# Changing a minibinder against a Microbacteriaceae regulator

The target, a predicted transcriptional regulator with HTH and PUA-like domains, or possibly one domain of it: MSRVLLLSVRPRFAQGLLEGTKTAEVRRRFPDVPAGTTVVIYSSSPEKAVLGTMRARQLVRSNARDIWRDYADVIGIEHWELTEYLSGASECSVLELDAPDRWREPVRLPELRRLLNVEPAQSFRYLNGRQLTRLRALSMNNPEVPSMTRSIPVPALS

The starting binder: DLYERVKEIIKDFIRDELGGDESILDEFDDFMEDILSDSEYASEFDRGELSEEFQRDFMFSLVDFFKANNLKITKRQFSKLRDKLFA

In silico complex, binder last:
């Protein structure tokens, strides 16, 4: 049974994932995810939208102390942020992701609710293949618009 | 009221520790309204206490808010704010 993962991440991390600069997501606990699982990227508040998909490469169980050594360049956070996130944990999980596919049209939260009856969770939830197909169709039904009008930039550090 | 107390503590912190101005405080009001628009967060605030998972998520959502508004926060400042809010 092929399941699809709807992964909730904060907008900064969604951007890094779909741009390809972040290829690993660290979670304190996470279920096994078969290699090749389609991962739908939901960018949480304030963006509140599905931005595209990635593919699960591997789920790794790791000691919390080893994460910076092994993943610092691809997790998109500062060392102290990781240390604070993992405070009190001896083990954690790393979801390695590749094949970013950023959609030209995001699918906004009201559309997820109304058309798919999907409510994103704080961390993640599962979708089935039919839900993924409908979600992709929603993305494709919006007319093409220049990318600058669809950009969801957060003001960069300047 | 936890929501209002949290808002006031963070506004004071923005002014006193991070050097934020009125435009950033206005953006912070919008940020907090977005947080409360999430039904799980609303339920947590309504109970008068955030669970550890939501405290963690909230703190890192704040860090992202500060970064988006060109406010730098150090590890020491992060710990100080977390303790004021949730200790």
């Amino acid at each position: 049974m092929s399941r699809v993962l709807l992964l909730s991440v904060r907008p900064r991390f969604a951007q890094g994932l779909l741009e390809g600069t972040k290829t690993a997501e660290v979670r304190r606990r996470f279920p096994d995810v078969p290699a090749g699982t389609t991962v739908v990227i939901y960018s949480s508040s304030p963006e509140k939208a599905v931005l595209g998909t990635m593919r699960a490469r591997q789920l790794v169980r790791s000691n919390a102390r080893d994460i910076w050594r092994d993943y610092a360049d691809v997790i998109g956070i500062e060392h102290w942020e990781l240390t604070e996130y993992l405070s009190g944990a001896s083990e954690c999980s790393v979801l390695e992701l590749d094949a970013p596919d950023r959609w030209r049209e995001p699918v906004r939260l009201p559309e997820l609710r109304r058309l798919l009856n999907v409510e994103p969770a704080q961390s993640f939830r599962y979708l089935n293949g039919r839900q993924l197909t409908r979600l992709r169709a929603l993305s494709m039904n919006n007319p093409e618009v220049p990318s600058m009008t669809r950009s969801i930039p957060v003001p960069a550090l300047s | 009221d936890l929501y209002e107390r949290v808002k006031e503590i963070i506004k004071d912190f923005i002014r006193d520790e991070l050097g934020g101005d009125e435009s950033i405080l206005d953006e912070f009001d919008d940020f907090m309204e977005d947080i409360l628009s999430d039904s799980e967060y609303a339920s947590e605030f309504d109970r008068g206490e955030l669970s550890e998972e939501f405290q963690r998520d909230f703190m890192f959502s704040l860090v992202d808010f500060f970064k988006a508004n060109n406010l730098k926060i150090t590890k020491r400042q992060f710990s100080k704010l977390r303790d004021k809010l949730f200790a």

The target site includes Arg12, Trp80, Glu81, Glu84 and Tyr85 in helices, Lys48 in a strand, and Arg10, Arg28, Ser45, Glu78 and Gln122 in loops. Every structure and effect on binding here is computed, not measured.

Each mutant is compared with the template, the best design so far. Changes are always to the binder.

## Arginine 56 to glutamate, aspartate 64 to proline

In helix 4, Arg56 lies against target Tyr85 and like-charged Arg28, while Asp64 forms salt bridges to target Arg10 and Arg12. How would this mutant fare?

Prediction: Far worse, with no reliable placement. Proline removes the charge and may disrupt the helix, though either change could be responsible.

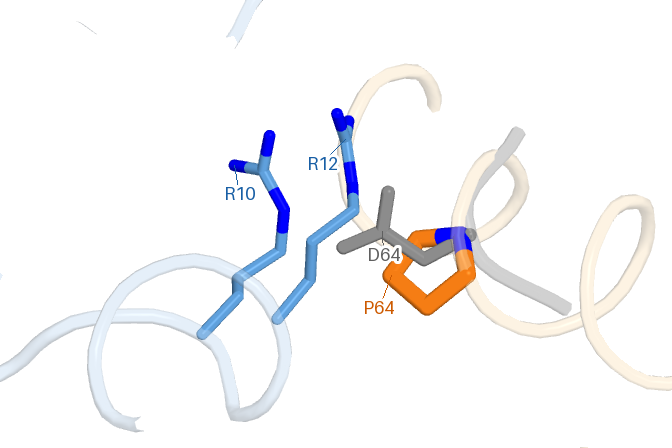
Aspartate 64 to proline, overlaid on the earlier pose near target Arg10 and Arg12, with the old side chain gray, the new orange and target residues blue. Here and below, any dashes link polar atoms that lie close in one sampled model; a bond that most other predictions lack is treated as absent in the text.

## Lysine 75 to aspartate

Lys75, in helix 5, rests on target Trp80. Does the change sacrifice binding strength?

Prediction: No, strength is preserved. Asp75 still touches Trp80, and binder Ser79 gains a hydrogen bond to target Glu84. A positive charge seems unnecessary at 75.

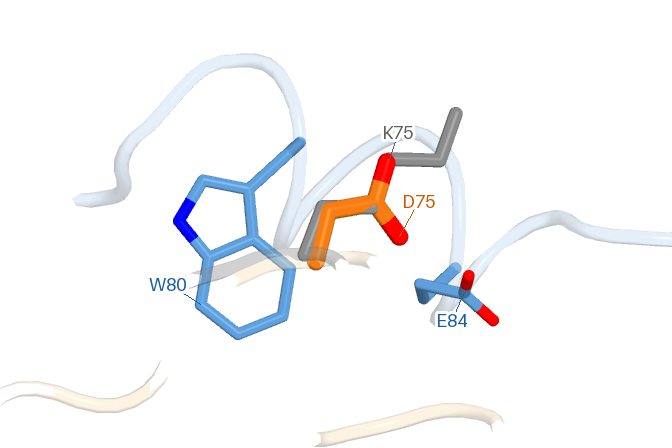
Lysine 75 to aspartate, with target Trp80 and Glu84.

## Glutamate 40 to threonine, phenylalanine 60 to glutamine

Glu40, in helix 3, grazes target Gln122. Phe60, in helix 4, nestles among target Arg10, Glu81, Glu84 and Tyr85. Would this swap improve on the template?

Prediction: No, a large setback, with no trustworthy pose. Losing the well-packed ring is the likelier cause, but it is not tested alone.

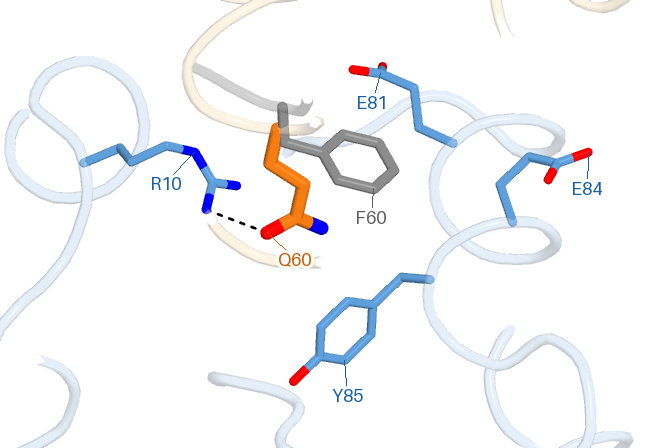
Phenylalanine 60 to glutamine, with target Arg10, Glu81, Glu84 and Tyr85.

## Aspartate 34 to glutamine, asparagine 70 to tyrosine

Asp34, in helix 2, brushes target Ser45, Pro46 and Lys48. Asn70, in a loop, makes no lasting contact. How would the mutant compare?

Prediction: Likely worse. Gln34 only skims the target, and Tyr70 stays unengaged. The binder shifts: Ser61 gains a hydrogen bond to target Arg10, but Phe60 leaves that arginine and Phe54 leaves target Gln122. Losing the negative charge near Lys48 may contribute.

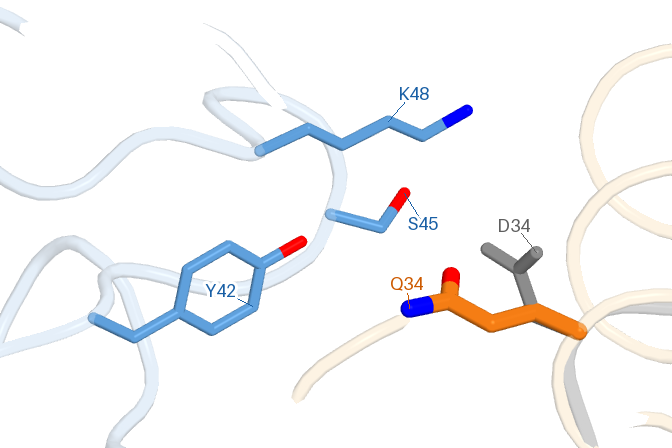
Aspartate 34 to glutamine near target Tyr42, Ser45 and Lys48, with the old binder overlaid on the new pose.

## Aspartate 34 to tyrosine

The same aspartate, near target Lys48, now changes alone. Is strength sacrificed?

Prediction: Yes, binding weakens. Tyr34 rests on target Ser45 and binder Tyr41 reaches target Gln122, but the pose shifts. The same Phe54 and Phe60 contacts disappear, along with binder Ser37's hydrogen bond to Lys48. A small acid seems to suit this spot better.

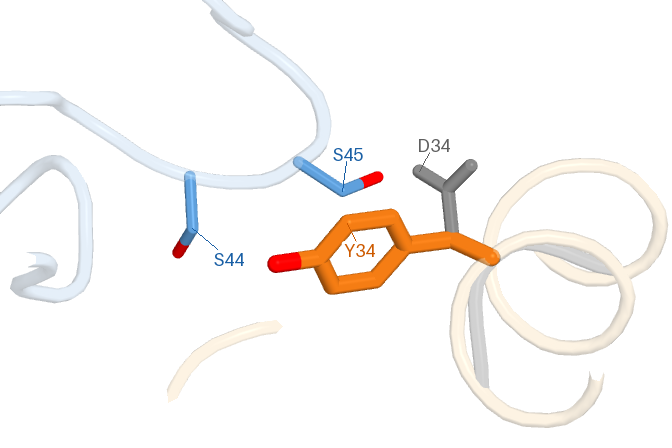
Aspartate 34 to tyrosine near target Ser44 and Ser45, with the old binder overlaid on the new pose.

## Phenylalanine 54 to histidine, aspartate 57 to asparagine

From helix 4, Phe54 presses against target Gln122 and Asp57 hydrogen-bonds to it. Would this swap be an improvement?

Prediction: No, a lateral move. His54 takes up hydrogen bonding while Asn57 nearly loses touch, perhaps an even trade. Binder Phe60 also leaves target Arg10.

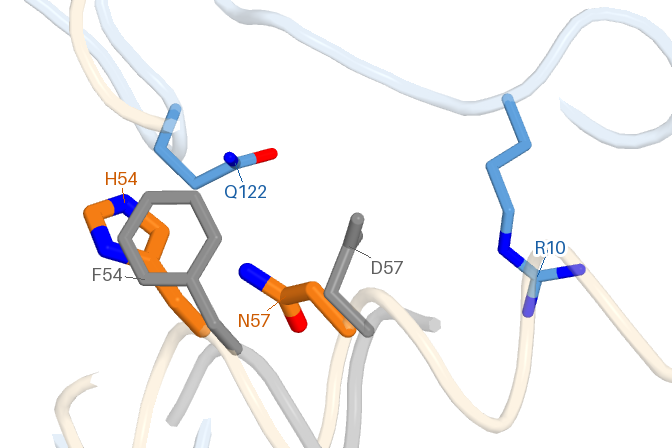
Phenylalanine 54 to histidine and aspartate 57 to asparagine, with target Arg10 and Gln122.

## Arginine 82 to lysine

Arg82, in helix 5, forms a salt bridge with target Glu84. How would lysine fare?

Prediction: Likely on par. Lys82 keeps the bridge, suggesting that either positive side chain serves.

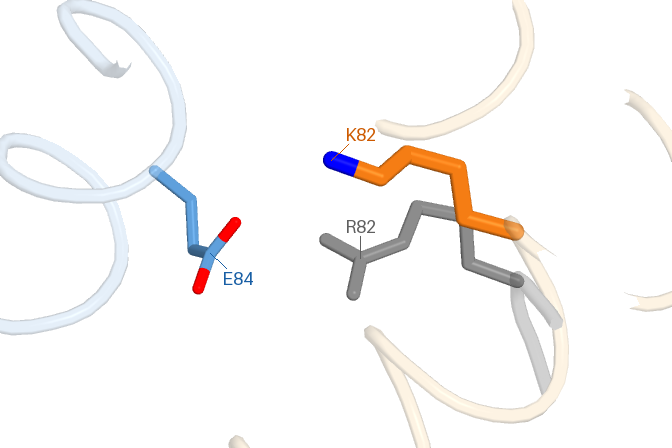
Arginine 82 to lysine, with target Glu84.

## Glutamate 53 to tryptophan, phenylalanine 78 to alanine

Glu53, in helix 4, touches target Gln122. Phe78, in helix 5, lies against target Trp80 and Glu84. Does this pair cost strength?

Prediction: Yes, heavily, and placement becomes uncertain. Alanine probably leaves a gap beside Trp80, though the bulky Trp53 could also interfere.

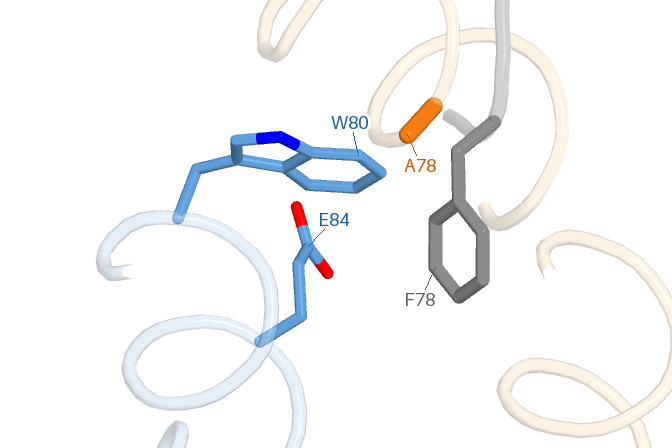
Phenylalanine 78 to alanine, with target Trp80 and Glu84.

## Arginine 56 to leucine, phenylalanine 78 to arginine

Arg56 contacts target Arg28 and Tyr85, and Phe78 covers target Trp80 and Glu84. Would replacing both help?

Prediction: No, a severe setback, without a dependable pose. Any relief of repulsion at Arg28 may be outweighed by lost packing at either position.

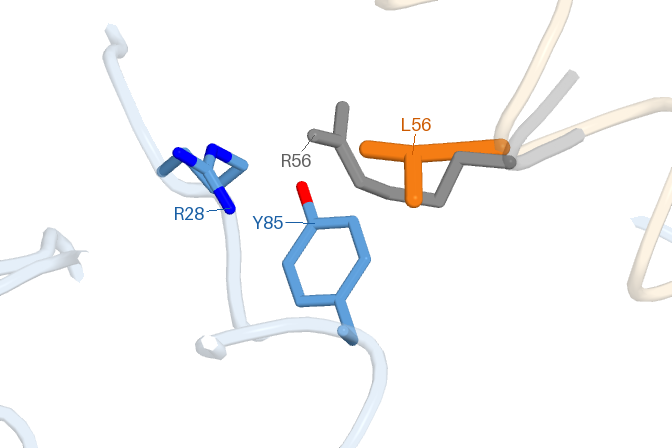
Arginine 56 to leucine, with target Arg28 and Tyr85.

## Glutamate 17 to aspartate, serine 79 to arginine

Glu17, in helix 1, has no steady contact. Ser79, in helix 5, just reaches target Glu84. How would this mutant fare?

Prediction: Likely better, and it becomes the template. Arg79 lies along Glu84 and forms a salt bridge with it. Asp17 stays unengaged, so arginine is the probable, though unisolated, source of the gain.

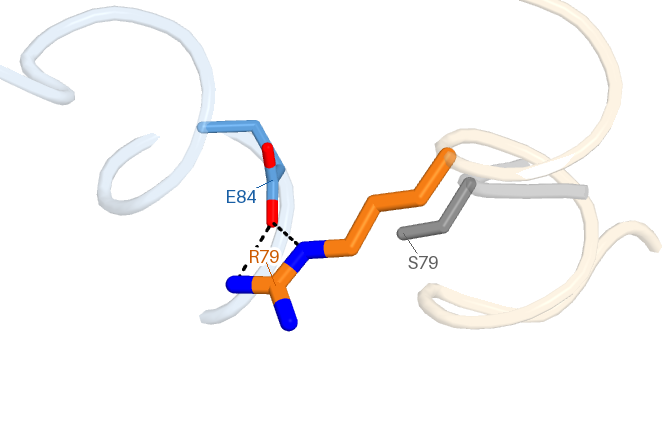
Serine 79 to arginine, with target Glu84.

## Glutamate 40 to isoleucine

In the new template, Glu40 hydrogen-bonds to the backbone of target Gln122. Does isoleucine sacrifice strength?

Prediction: Yes, strength drops. Ile40 touches Gln122, but its side chain cannot hydrogen-bond, and binder Phe54 and Asp57 lose their packing there. The polar link may hold this edge in place.

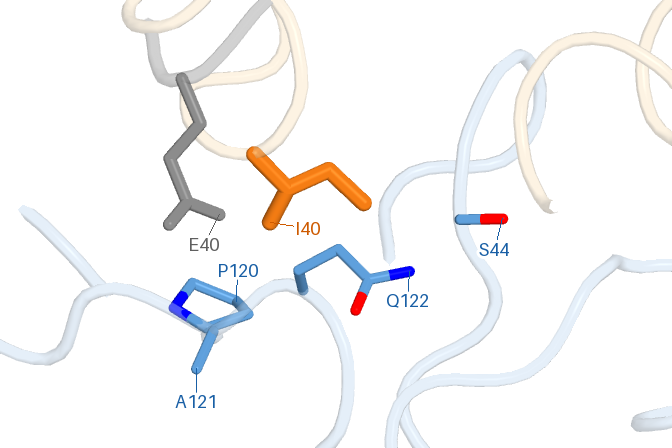
Glutamate 40 to isoleucine, with target Pro120, Ala121 and Gln122.

## Aspartate 34 to histidine, serine 61 to glutamate

Asp34 now touches target Pro46 and pairs with Lys48. Ser61, in helix 4, grazes target Arg10. Would this swap improve binding?

Prediction: No, a large setback. His34 touches Lys48 without a salt bridge, while Glu61 gains one with Arg10. The loss fits a preference for aspartate at 34, but this exchange of contacts hardly explains its size.

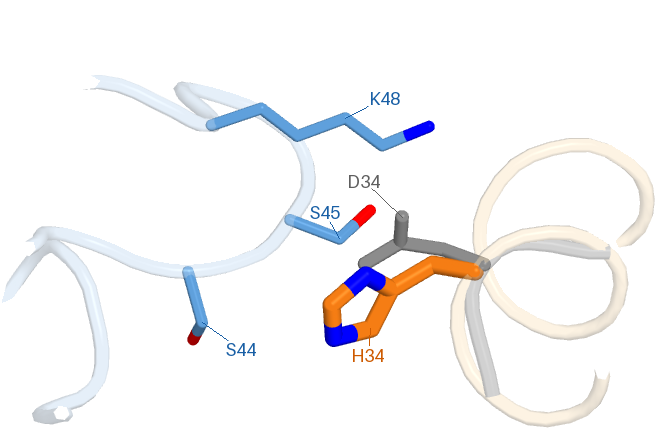
Aspartate 34 to histidine near target Ser45 and Lys48, with the old binder overlaid on the new pose.

## Lysine 75 to glutamine

Lys75 still rests on target Trp80. How would glutamine compare?

Prediction: Likely better, and this mutant becomes the template. Gln75 contacts both Trp80 and target Glu84, hydrogen-bonding to the latter. Its amide probably supplies a well-placed donor, which aspartate lacks and lysine did not provide here.

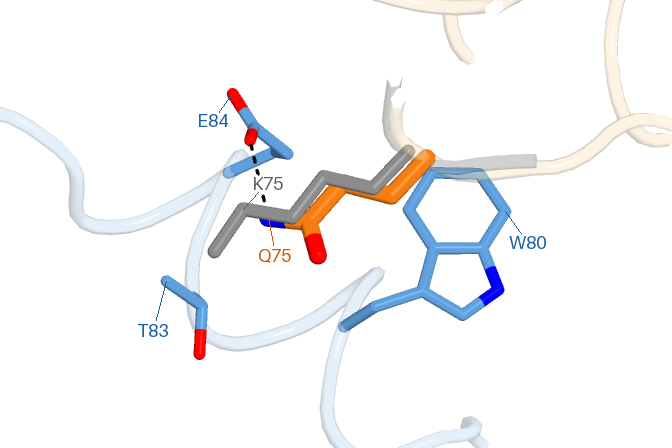
Lysine 75 to glutamine, with target Trp80, Thr83 and Glu84.

## Glutamine 75 to valine, phenylalanine 78 to methionine

Both residues lie against target Trp80 and Glu84, with Gln75 hydrogen-bonded to the glutamate. Is strength sacrificed?

Prediction: Yes, greatly, and no convincing pose emerges. Valine cannot make that bond and methionine lacks a flat ring; either loss may matter.

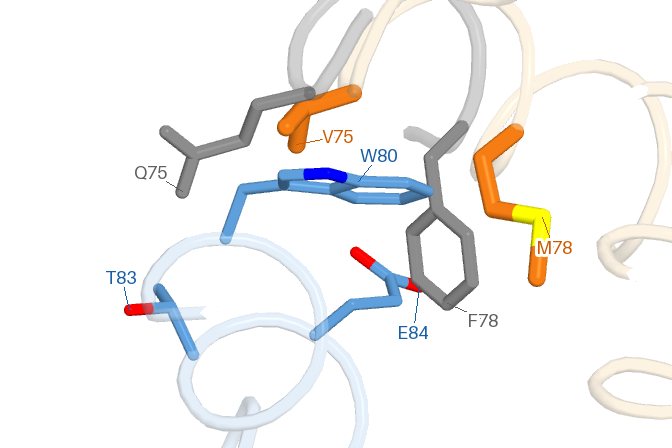
Glutamine 75 to valine and phenylalanine 78 to methionine, with target Trp80 and Glu84.

## Serine 61 to tryptophan, aspartate 64 to tyrosine

Ser61 skims target Arg10. Asp64 bridges to target Arg10 and Arg12, close to like-charged Glu81. Would two aromatics improve matters?

Prediction: No, a major setback. Trp61 rests on Arg10 and Tyr64 on Arg12, but the salt bridges vanish. Binder Tyr41 replaces Phe54 against target Gln122, and Phe60 leaves target Glu84. Packing seems a poor substitute for charge pairing here.

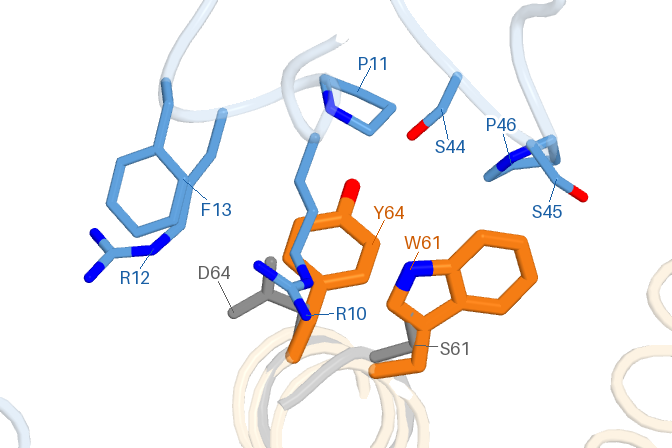
Serine 61 to tryptophan and aspartate 64 to tyrosine, with target Arg10, Arg12 and their neighbours.

## Threonine 74 to valine, phenylalanine 78 to leucine

Thr74, in a loop, brushes target Trp80, while Phe78 sits against Trp80 and Glu84. How would this mutant fare?

Prediction: Far worse, with no reliable placement. Every replacement of Phe78 so far accompanies this result, suggesting that the ring matters, although each comes with a second change.

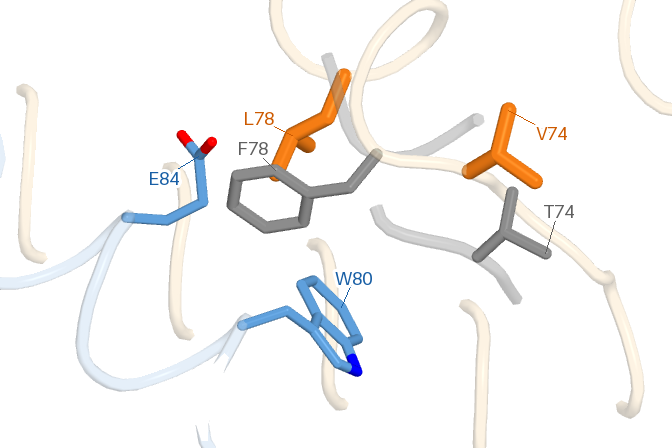
Threonine 74 to valine and phenylalanine 78 to leucine, with target Trp80 and Glu84.

## Aspartate 34 to proline, phenylalanine 60 to isoleucine

Asp34 pairs with target Lys48, and Phe60 sits among target Arg10, Glu81, Glu84 and Tyr85. Do these changes cost strength?

Prediction: Yes, a great deal. Pro34 loses the salt bridge, and Ile60 touches only target Phe13 and Tyr85. Binder Phe54 leaves target Gln122, and new contacts from binder Tyr41, Ser61 and Val63 apparently cannot compensate. Either change could be responsible.

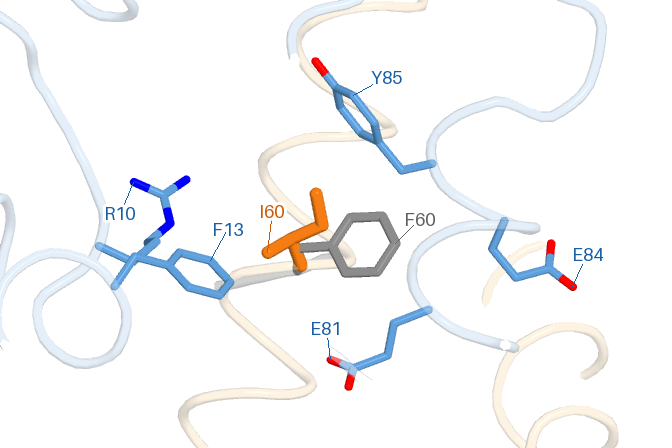
Phenylalanine 60 to isoleucine, with target Arg10, Phe13, Glu81, Glu84 and Tyr85.

## Phenylalanine 54 to leucine, aspartate 57 to asparagine

Both residues touch target Gln122, and Asp57 hydrogen-bonds to it. Would this swap improve on the template?

Prediction: Yes, an improvement, and both changes are kept. Leu54 retains the packing and Asn57 the hydrogen bond. Binder Asp38 gains a hydrogen bond to Gln122, Phe60 a backbone hydrogen bond to target Arg10, and Ile73 contact with target Trp80. Leucine may allow closer seating, but the earlier His54/Asn57 mutant used another template, so credit remains uncertain.

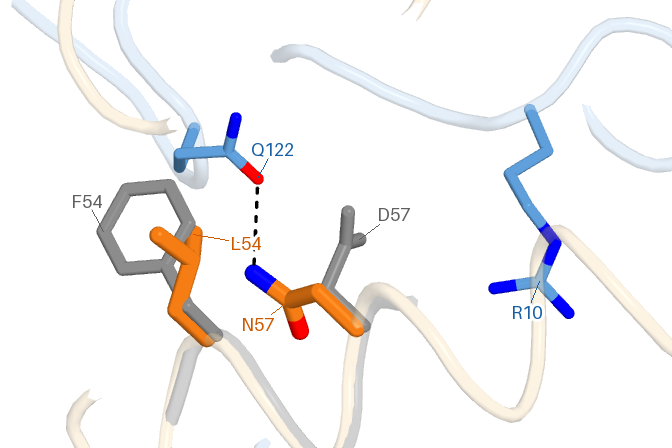
Phenylalanine 54 to leucine and aspartate 57 to asparagine, with target Arg10 and Gln122.

## What this target wants

The best design carries Asp17, Leu54, Asn57, Gln75 and Arg79. It has a confidently modelled interface and is predicted to bind far better than the start.

Its sequence: DLYERVKEIIKDFIRDDLGGDESILDEFDDFMEDILSDSEYASEFDRGELSEELQRNFMFSLVDFFKANNLKITQRQFRKLRDKLFA

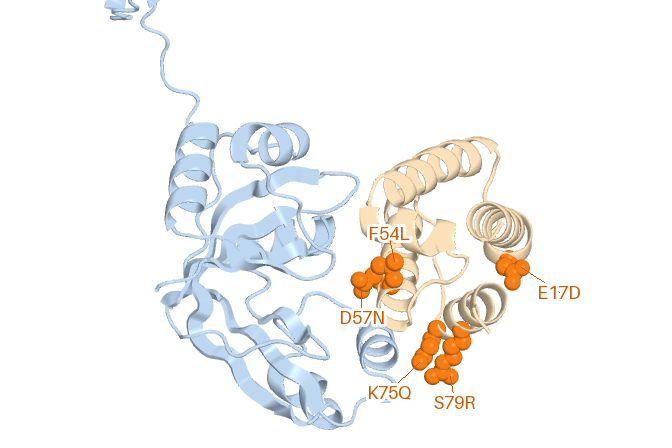
The final complex, with the target pale blue, the binder pale orange and changed side chains as orange spheres.

The predictions favor phenylalanine at binder positions 60 and 78, against target Tyr85 and Trp80 respectively, and aspartate at 34 and 64, facing target Lys48 and the Arg10/Arg12 pair. Around target Glu84, they favor glutamine at 75, arginine at 79 and either arginine or lysine at 82. At target Gln122, they favor glutamate at 40, with leucine at 54 and asparagine at 57 together.

They disfavor tyrosine at 34 and isoleucine at 40. On the less certain evidence of paired changes, they also argue against removing either aromatic ring, giving up Asp64, enlarging Ser61, or putting proline in the contacting helices.